A tryptophan on a loop of the target, a bacterial protein annotated as calpastatin, marks this binding site. Around it lie a histidine, a glycine- and glutamine-rich loop, and helices bearing both charged and hydrophobic side chains. The binder is a 94-residue miniprotein that meets this surface with its second and third helices. All structures and binding outcomes here are computed, not measured.

Target sequence: MPDETSLDRFVEAQTLAYPTALAEIRRGAKRSHWMWFIFPQIAGLGQSPTARHFAIRSLDEARAYLDNPVLGIRYVECVEALQDLTVSDPIAVFGEIDAMKLRSSLTLFEQARLLALFAAALDRWFAGKRDDATLSLLEEAPPSR

Starting binder, the first running best: DEEDFSPEFLKGLKKLLKDLEKIADAAEAAHPDDAEARIKIYDKAFAKAIKKLEKIAKAQGVTPEITYDGILWLLQKIDNHITVKNMKRLAKQQ

The two are predicted to dock like this:
């Protein structure tokens, strides 16, 4: 009997891509296409079919993502890998646009869980600047319990 | 963000991307407050662009694997374009 979860789309996408994504992060040079499902963003920023497919729909879904025994561990592992790099220039590692997506994702998941690791990554990689577009969209969404 | 595409194939990808960017910019200008209308335009434009890319790939003898990588490249680039415009618009509304 299959398990029904709203997060299967991420687990499925990461099955083939996660080892490559983690290796590229650890090398400090993103080369392949995995931003949508490794560092997901709040719904409303991207409007392509792919962006809509991997959008985090609410703060509750972001919390469920972090509580997921596969996805949550992987998200934390990826952020720890960022913190292990000797450089902290997000444009050099990700390029300009994917750097913006990283900030958006870290802002979202910090709102989902006040974890010192996420705040530290935002401080180191983005001078403590959160993504105002993400915060604005979270204010428009129904508040989570 | 460079792929291992031949120069000829990459030129075709970049031309399709420019066409998609023009369509996306026009949709934003025409429907600034109607995301559903914009999404319908994007979905039609993406489908047409993928069909054009498949024709380009076949004409150039590009393998199905490289063709798929080209589709992913194109979708990522146009999604980046749309996302940046959305982020700028939302920041202005703050």
């Amino acid at each position: 009997m299959p398990d029904e979860t709203s997060l299967d789309r991420f687990v499925e996408a990461q099955t083939l891509a996660y080892p490559t994504a983690l290796a590229e992060i650890r090398r400090g040079a993103k080369r392949s296409h995995w931003m949508w499902f490794i560092f997901p963003q709040i719904a409303g920023l991207g409007q392509s079919p792919t962006a809509r497919h991997f959008a985090i729909r609410s703060l509750d879904e972001a919390r469920a993502y972090l509580d997921n025994p596969v996805l949550g561990i992987r998200y934390v592992e990826c952020v720890e890998a960022l913190q292990d790099l000797t450089v902290s220039d997000p444009i050099a590692v990700f390029g300009e646009i994917d750097a913006m997506k990283l900030r958006s994702s870290l802002t979202l998941f910090e709102q989902a869980r006040l974890l010192a690791l996420f705040a530290a990554a935002l401080d180191r990689w983005f001078a403590g600047k959160r993504d105002d577009a993400t915060l604005s969209l979270l204010e428009e969404a129904p508040p989570s319990r | 963000d460079e792929e291992d595409f031949s120069p000829e194939f990459l030129k075709g990808l970049k031309k399709l991307l420019k066409d998609l960017e023009k369509i996306a910019d026009a949709a934003e200008a025409a429907h600034p407050d109607d995301a559903e209308a914009r999404i319908k335009i994007y979905d039609k434009a993406f489908a047409k662009a993928i069909k054009k890319l498949e024709k380009i790939a076949k004409a150039q003898g590009v393998t199905p694997e490289i063709t798929y990588d080209g589709i992913l490249w194109l979708l990522q680039k146009i999604d980046n374009h749309i996302t940046v415009k959305n982020m700028k618009r939302l920041a202005k509304q703050q």

## Candidate 1: E3D

If you try E3D in the binder, what do you expect for binding? Essentially no predicted change. The binder's loop residue E3 only grazes target R31, and the shorter aspartate makes no lasting contact, so there seems little to lose. The starting design stays.

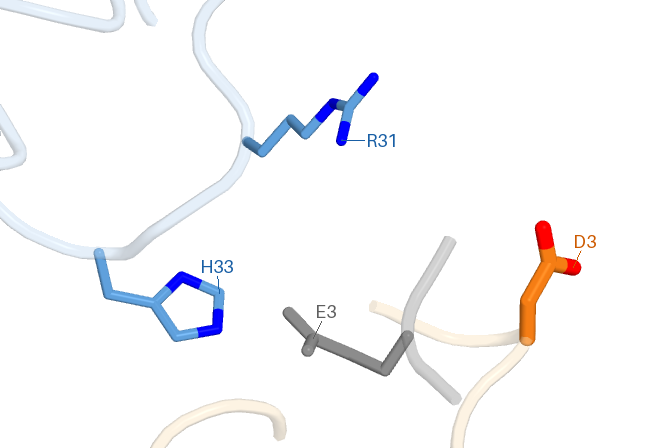
E3D near target R31 and H33, with the old side chain gray, the new one orange and target residues blue. The close-ups each come from a single predicted structure, whose polar contacts are dashed; a bond that most other predictions lack is treated as absent in the text.

## Candidate 2: D1S/T83W

With D1S/T83W, is binding tightened or loosened? Greatly tightened, by prediction. On helix 3, binder T83 touches only target L45. Tryptophan's broad indole spreads across target L45, M100 and K101 and hydrogen-bonds to Q41. Binder N86 also gains contacts with target G44 and Q47, while binder Q76, M87 and L90 lose some.

D1S merely removes a faint loop contact with target R31 and H33, so tryptophan is the likelier cause, though the pair is not separated here. Both mutations enter the running best.

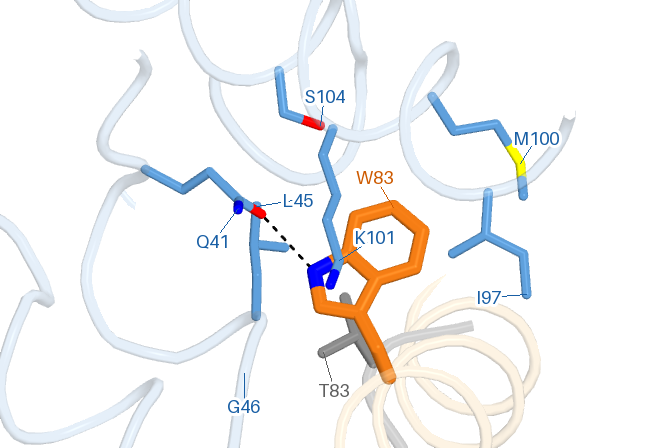
T83W among target Q41, L45, M100 and K101.

## Candidate 3: I82L/W83H

What happens to affinity when I82L/W83H is introduced? Predicted affinity holds steady. Histidine keeps target L45 and K101 and adds I97, giving up Q41 and M100. Next door, leucine touches target S48 as well as Q47, and binder M87 regains target M100. These gains may offset the smaller ring and lost hydrogen bonds to target Q47. Neither mutation is kept.

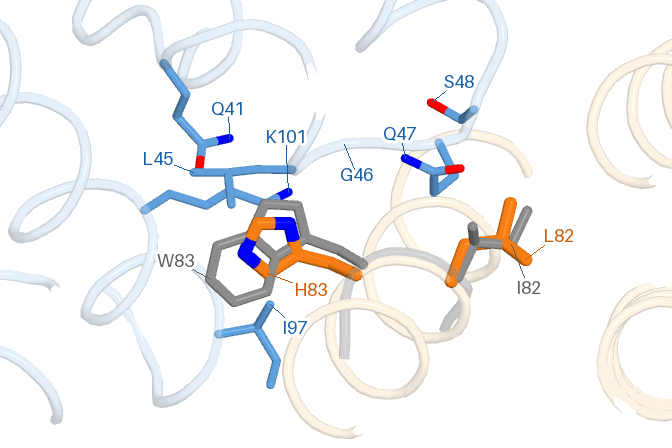
I82L/W83H beside target L45, Q47, S48, I97 and K101.

## Candidate 4: N86T

What would you anticipate from N86T? A decline in predicted binding. Binder N86, on helix 3, hydrogen-bonds to target Q47 and the backbone of G44 and L45. Threonine holds only L45, perhaps because its branched side chain fits this loop less well. The asparagine stays.

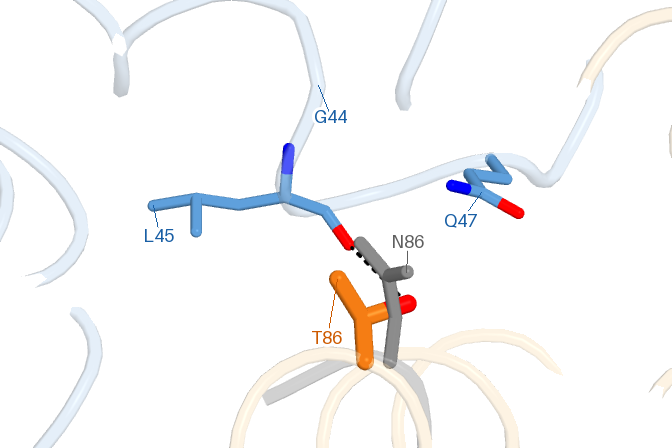
N86T against target G44, L45 and Q47.

## Candidate 5: L72K/W83F

Does L72K/W83F tighten or loosen binding? It loosens it sharply in the model. Phenylalanine still lies against target L45, M100 and K101 but cannot hydrogen-bond to Q41. Earlier in helix 3, lysine loses the leucine's contact with target H33. Binder D79 also loses its salt bridge to target K101. Either mutation could be responsible, and both are dropped.

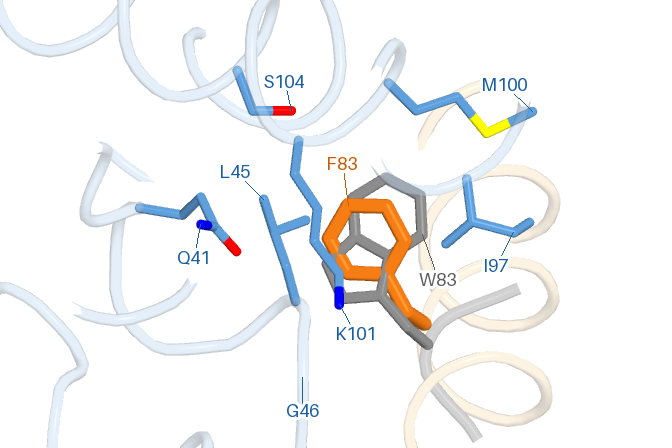
W83F among target Q41, L45, M100 and K101.

## Candidate 6: R38Q/I82N

How does affinity respond to R38Q/I82N? Predicted affinity falls steeply. In the running best, R38 on helix 2 hydrogen-bonds to target Q47, and I82 on helix 3 rests against that same glutamine. Shortening one and making the other polar may undo this grip, but the candidate cannot be placed reliably on the target, so its contacts are unknown. It is set aside.

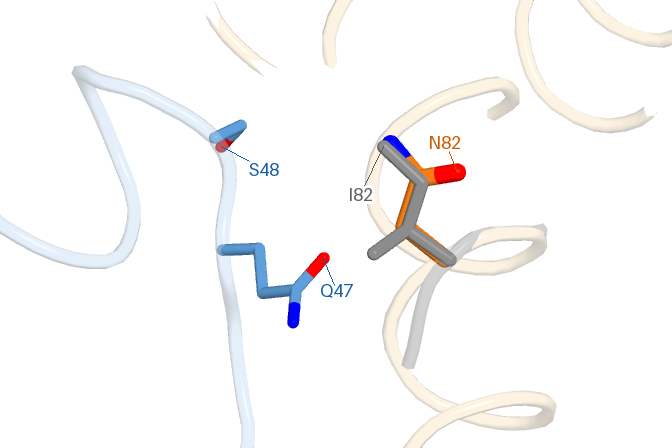
I82N near target Q47 and S48.

## Candidate 7: D79V

If you try D79V, what outcome do you expect? A large predicted decline. Binder D79, on helix 3, hydrogen-bonds to target W36 and S48 and forms a salt bridge with K101. Valine's hydrocarbon side chain can do none of this. That is the probable explanation, although the model finds no dependable arrangement for the complex. The aspartate stays.

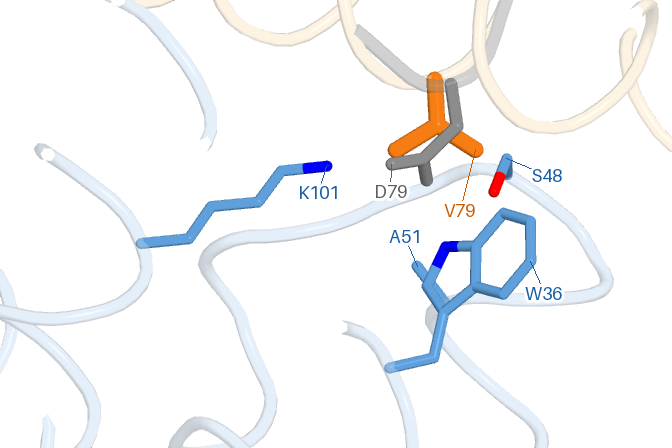
D79V laid onto the earlier design's pose, with target W36, S48, A51 and K101.

## Candidate 8: L75H/I82Q

With L75H/I82Q, is binding tighter or looser? Much looser, the prediction suggests. On helix 3, histidine meets target W36 and T50 more closely than leucine and hydrogen-bonds to T50. Glutamine, however, only skims target Q47 and S48, and binder F46 loses target S48. Losing isoleucine's nonpolar support for target Q47 may outweigh the gain, but the effects are not separated. Neither mutation is kept.

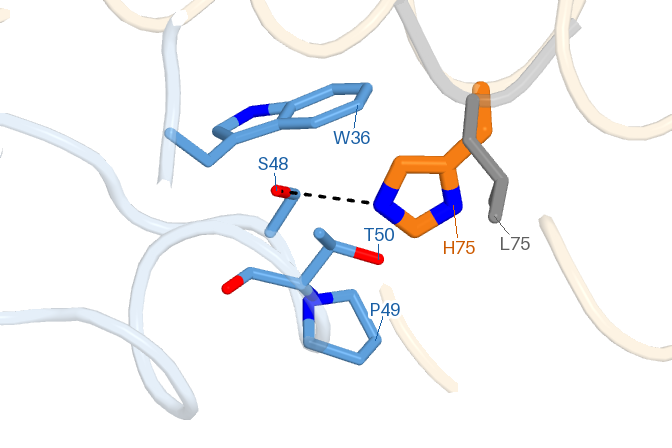
L75H beside target W36, S48, P49 and T50.

## Candidate 9: N80Q/R89V

What does N80Q/R89V do to affinity? Computed affinity stays about level. On helix 3, the longer glutamine still touches target I97 and switches hydrogen-bond partner from K101 to D98, plausibly an even trade. Valine removes only a glancing contact with target Q47, and binder R38 loses its bond to that residue at no evident net cost. The running best is unchanged.

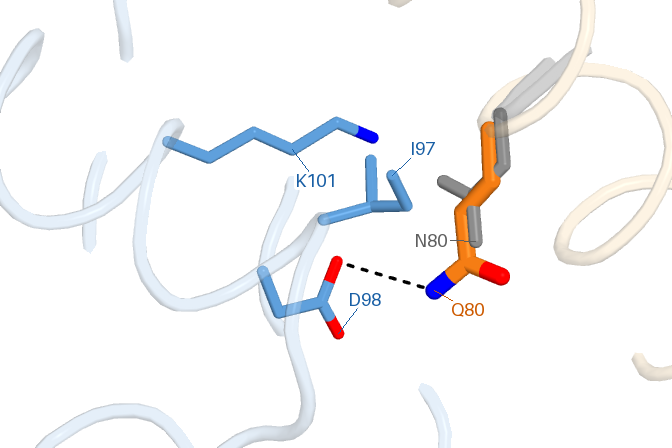
N80Q near target I97, D98 and K101.

## Candidate 10: L72S/W83L

What outcome would you anticipate for L72S/W83L? A large decline in modelled binding. Leucine at binder position 83 reaches target L45 and K101 but not M100 or Q41, and the small serine leaves target H33. Binder M87 and L90 pick up target M100 and L137, apparently too little to compensate for the smaller side chains. Both mutations are discarded.

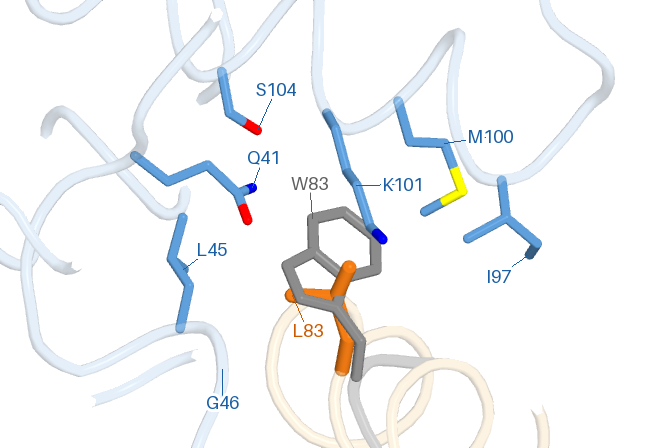
W83L among target Q41, L45, M100 and K101.

## Candidate 11: Y42Q/N86T

Is binding tightened or loosened by Y42Q/N86T? Greatly loosened, as modelled. The ring of binder Y42, on helix 2, supports target Q47, which glutamine hardly reaches. Threonine touches target L45 but makes none of the asparagine's hydrogen bonds, and binder R38 and F46 also lose hold of this region. N86T is already unfavorable alone, and losing the ring probably compounds it. The running best stands.

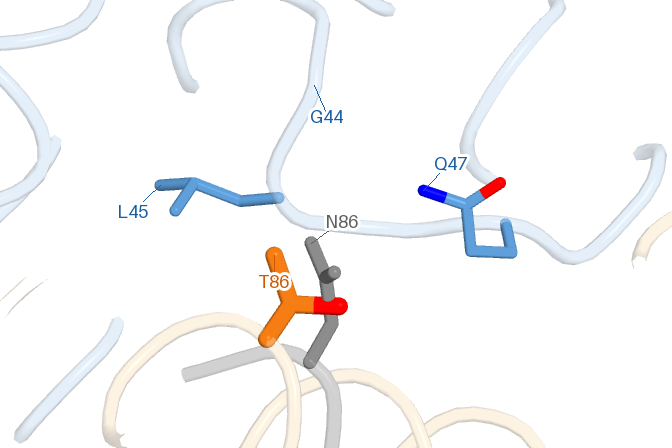
N86T beside target G44, L45 and Q47.

## Candidate 12: D43H/D79A

What happens to affinity with D43H/D79A? It is predicted to fall sharply. Binder D43, on helix 2, pairs with target R52, while binder D79 pairs with target K101. Both negative charges disappear, and alanine cannot hydrogen-bond to target W36 or S48. No trustworthy pose emerges, so this explanation is an inference, and the share due to D43H is unknown. Both aspartates remain.

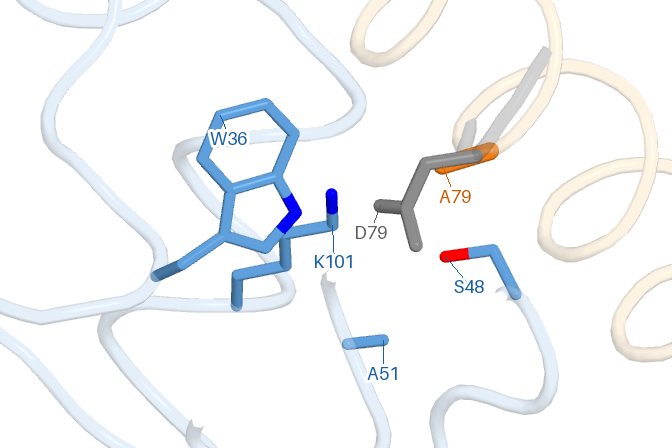
D79A laid onto the earlier design's pose, with target W36, S48, A51 and K101.

## Candidate 13: Q76T/N86S

If you try Q76T/N86S, what do you anticipate? Essentially no change in predicted binding. Unlike threonine at binder position 86, serine keeps the backbone bonds to both target G44 and L45, which may be what this position needs. It loses target Q47, but binder R89 bonds there instead. Binder T76, on helix 3, adds a hydrogen bond to target H33. The pair is not carried forward.

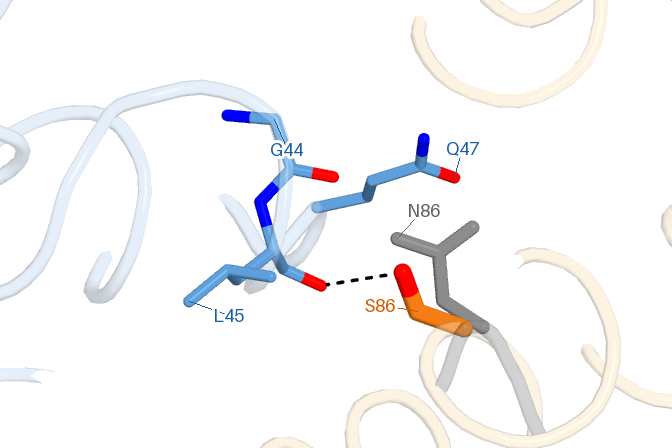
N86S against target G44, L45 and Q47.

## Candidate 14: W83E

Does W83E tighten or loosen binding? It loosens it greatly, by prediction. Glutamate bonds to the backbone of target Q47 but abandons the indole's contacts with Q41, L45, M100 and K101. A charged group seems poorly suited to this largely nonpolar patch, even with a lysine nearby. The tryptophan stays.

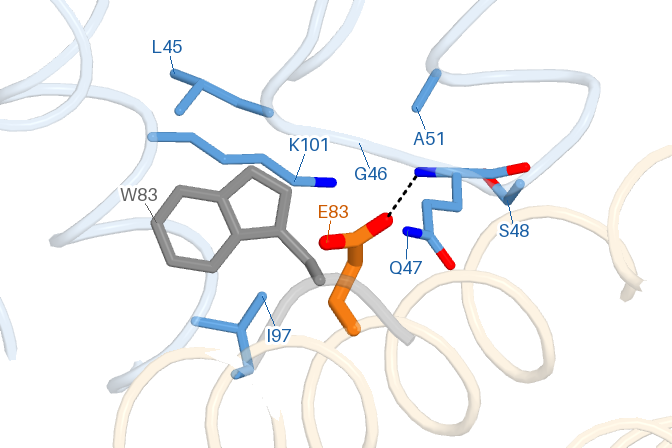
W83E near target L45, Q47, I97 and K101.

## Candidate 15: W83Y

How does affinity change when W83Y is introduced? Modelled affinity falls a long way. Tyrosine preserves contact with target L45, M100 and K101, and hydrogen-bonds to S104 instead of Q41. Such similar contacts do not explain so large a drop. Ring shape or the ring NH shared by tryptophan and histidine may matter, though the histidine candidate holds level without bonding to target Q41. W83Y is dropped.

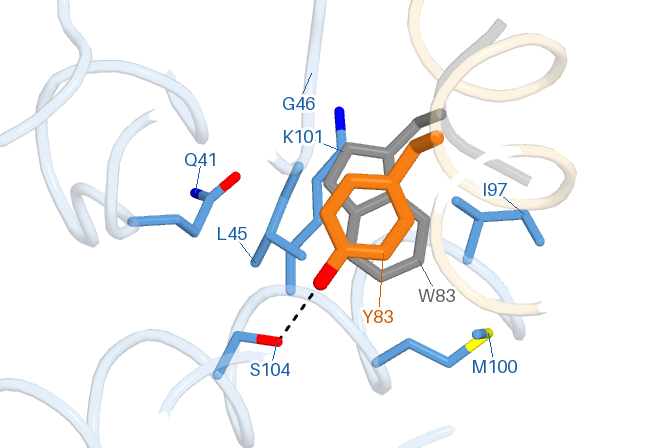
W83Y among target Q41, L45, M100, K101 and S104.

## Candidate 16: Q76D

What would you expect from Q76D? An improvement in predicted binding. Aspartate keeps the glutamine's contacts with target H33 and W36 and adds a hydrogen bond to H33. Threonine also bonds there, in a pair with no net gain, so a carboxylate may be the better partner for this histidine. The benefit apparently outweighs the like charge of nearby target D98. Q76D joins the running best.

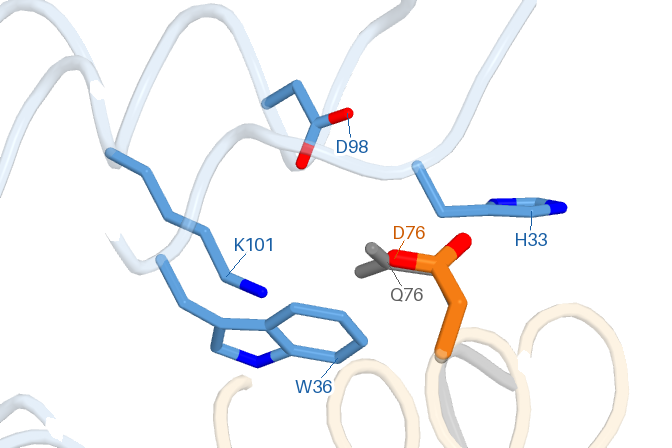
Q76D beside target H33, W36, D98 and K101.

## Candidate 17: F46E/L75K

With F46E/L75K, is binding tightened or loosened? Tightened, according to the model. Where leucine only brushes target W36 and T50, lysine lies against W36 and hydrogen-bonds to T50, a plausible fit for a long carbon chain with a polar tip. On helix 2, glutamate keeps target P49 but loses S48. Binder D43 gains target P49, while binder L90 leaves target A133. Neither mutation can be credited alone, and both enter the running best.

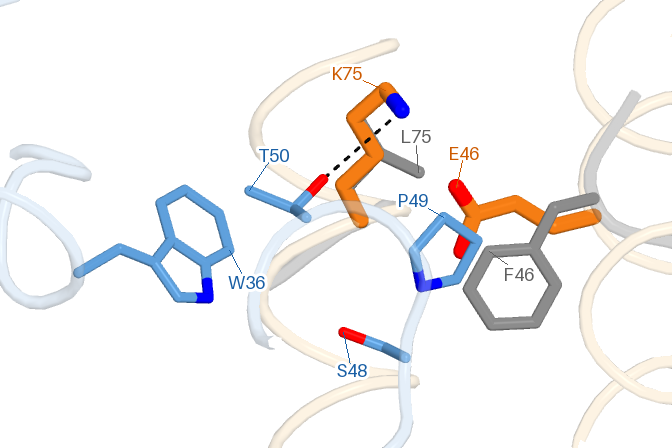
F46E/L75K near target W36, S48, P49 and T50.

## Candidate 18: R38M/D79N

What happens to affinity when R38M/D79N is introduced? Predicted affinity drops steeply. Asparagine, similar to aspartate in shape but neutral, keeps target S48 while losing W36 and the salt bridge to K101. Methionine gives up target Q47, and binder K75 loses its bond to target T50. Other candidates lose binder R38's hydrogen bond and hold level, which points toward D79N without proving it. Neither mutation is kept.

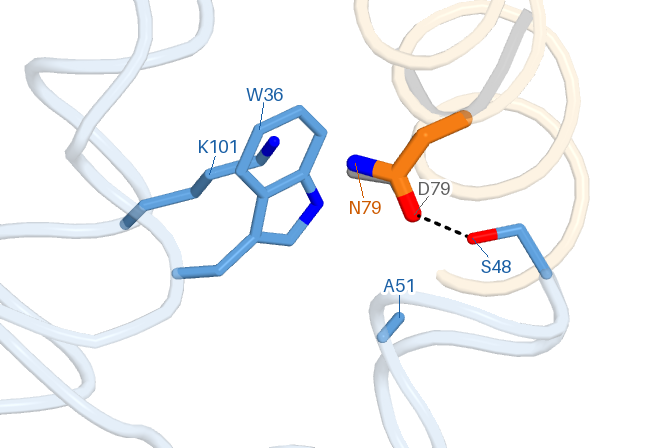
D79N with target W36, S48, A51 and K101.

## What the target wants

The overall best is candidate 17, which carries D1S/F46E/L75K/Q76D/T83W. It is predicted to bind far better than the start, with a confidently modelled interface.

Final binder: SEEDFSPEFLKGLKKLLKDLEKIADAAEAAHPDDAEARIKIYDKAEAKAIKKLEKIAKAQGVTPEITYDGILWLKDKIDNHIWVKNMKRLAKQQ

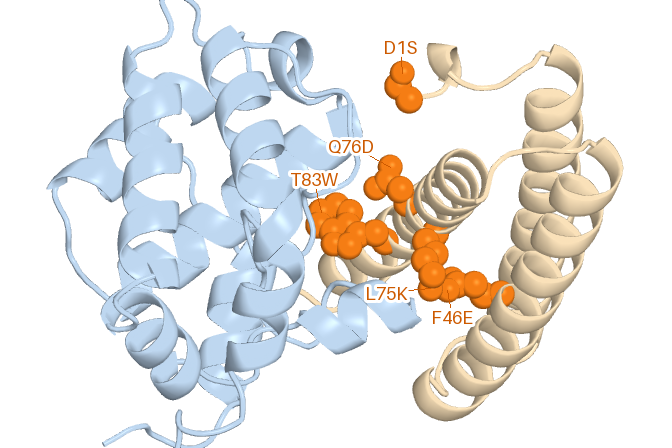
The final complex, with the target pale blue, the binder pale orange and side chains that differ from the start as orange spheres.

The predictions favor an interface centered on binder helix 3. Position 79 calls for aspartate, linking target W36, S48 and K101. Position 83 favors tryptophan, covering target L45, M100 and K101 and bonding to Q41. Position 86 suits an unbranched polar side chain that reaches the backbone of target G44 and L45. Aspartate at 76 improves predicted binding beside target H33, and lysine at 75 is favored together with glutamate at 46.

The predictions also favor keeping binder Y42 and a hydrophobic residue at 82 against target Q47, binder L72 against target H33, and binder D43 opposite target R52, though this evidence comes from paired mutations. Binder positions 3, 80 and 89 appear more forgiving. The changes to avoid, by prediction, are removing the charge at 79, placing threonine at 86, and replacing the tryptophan at 83 with glutamate or tyrosine, or probably with phenylalanine or leucine.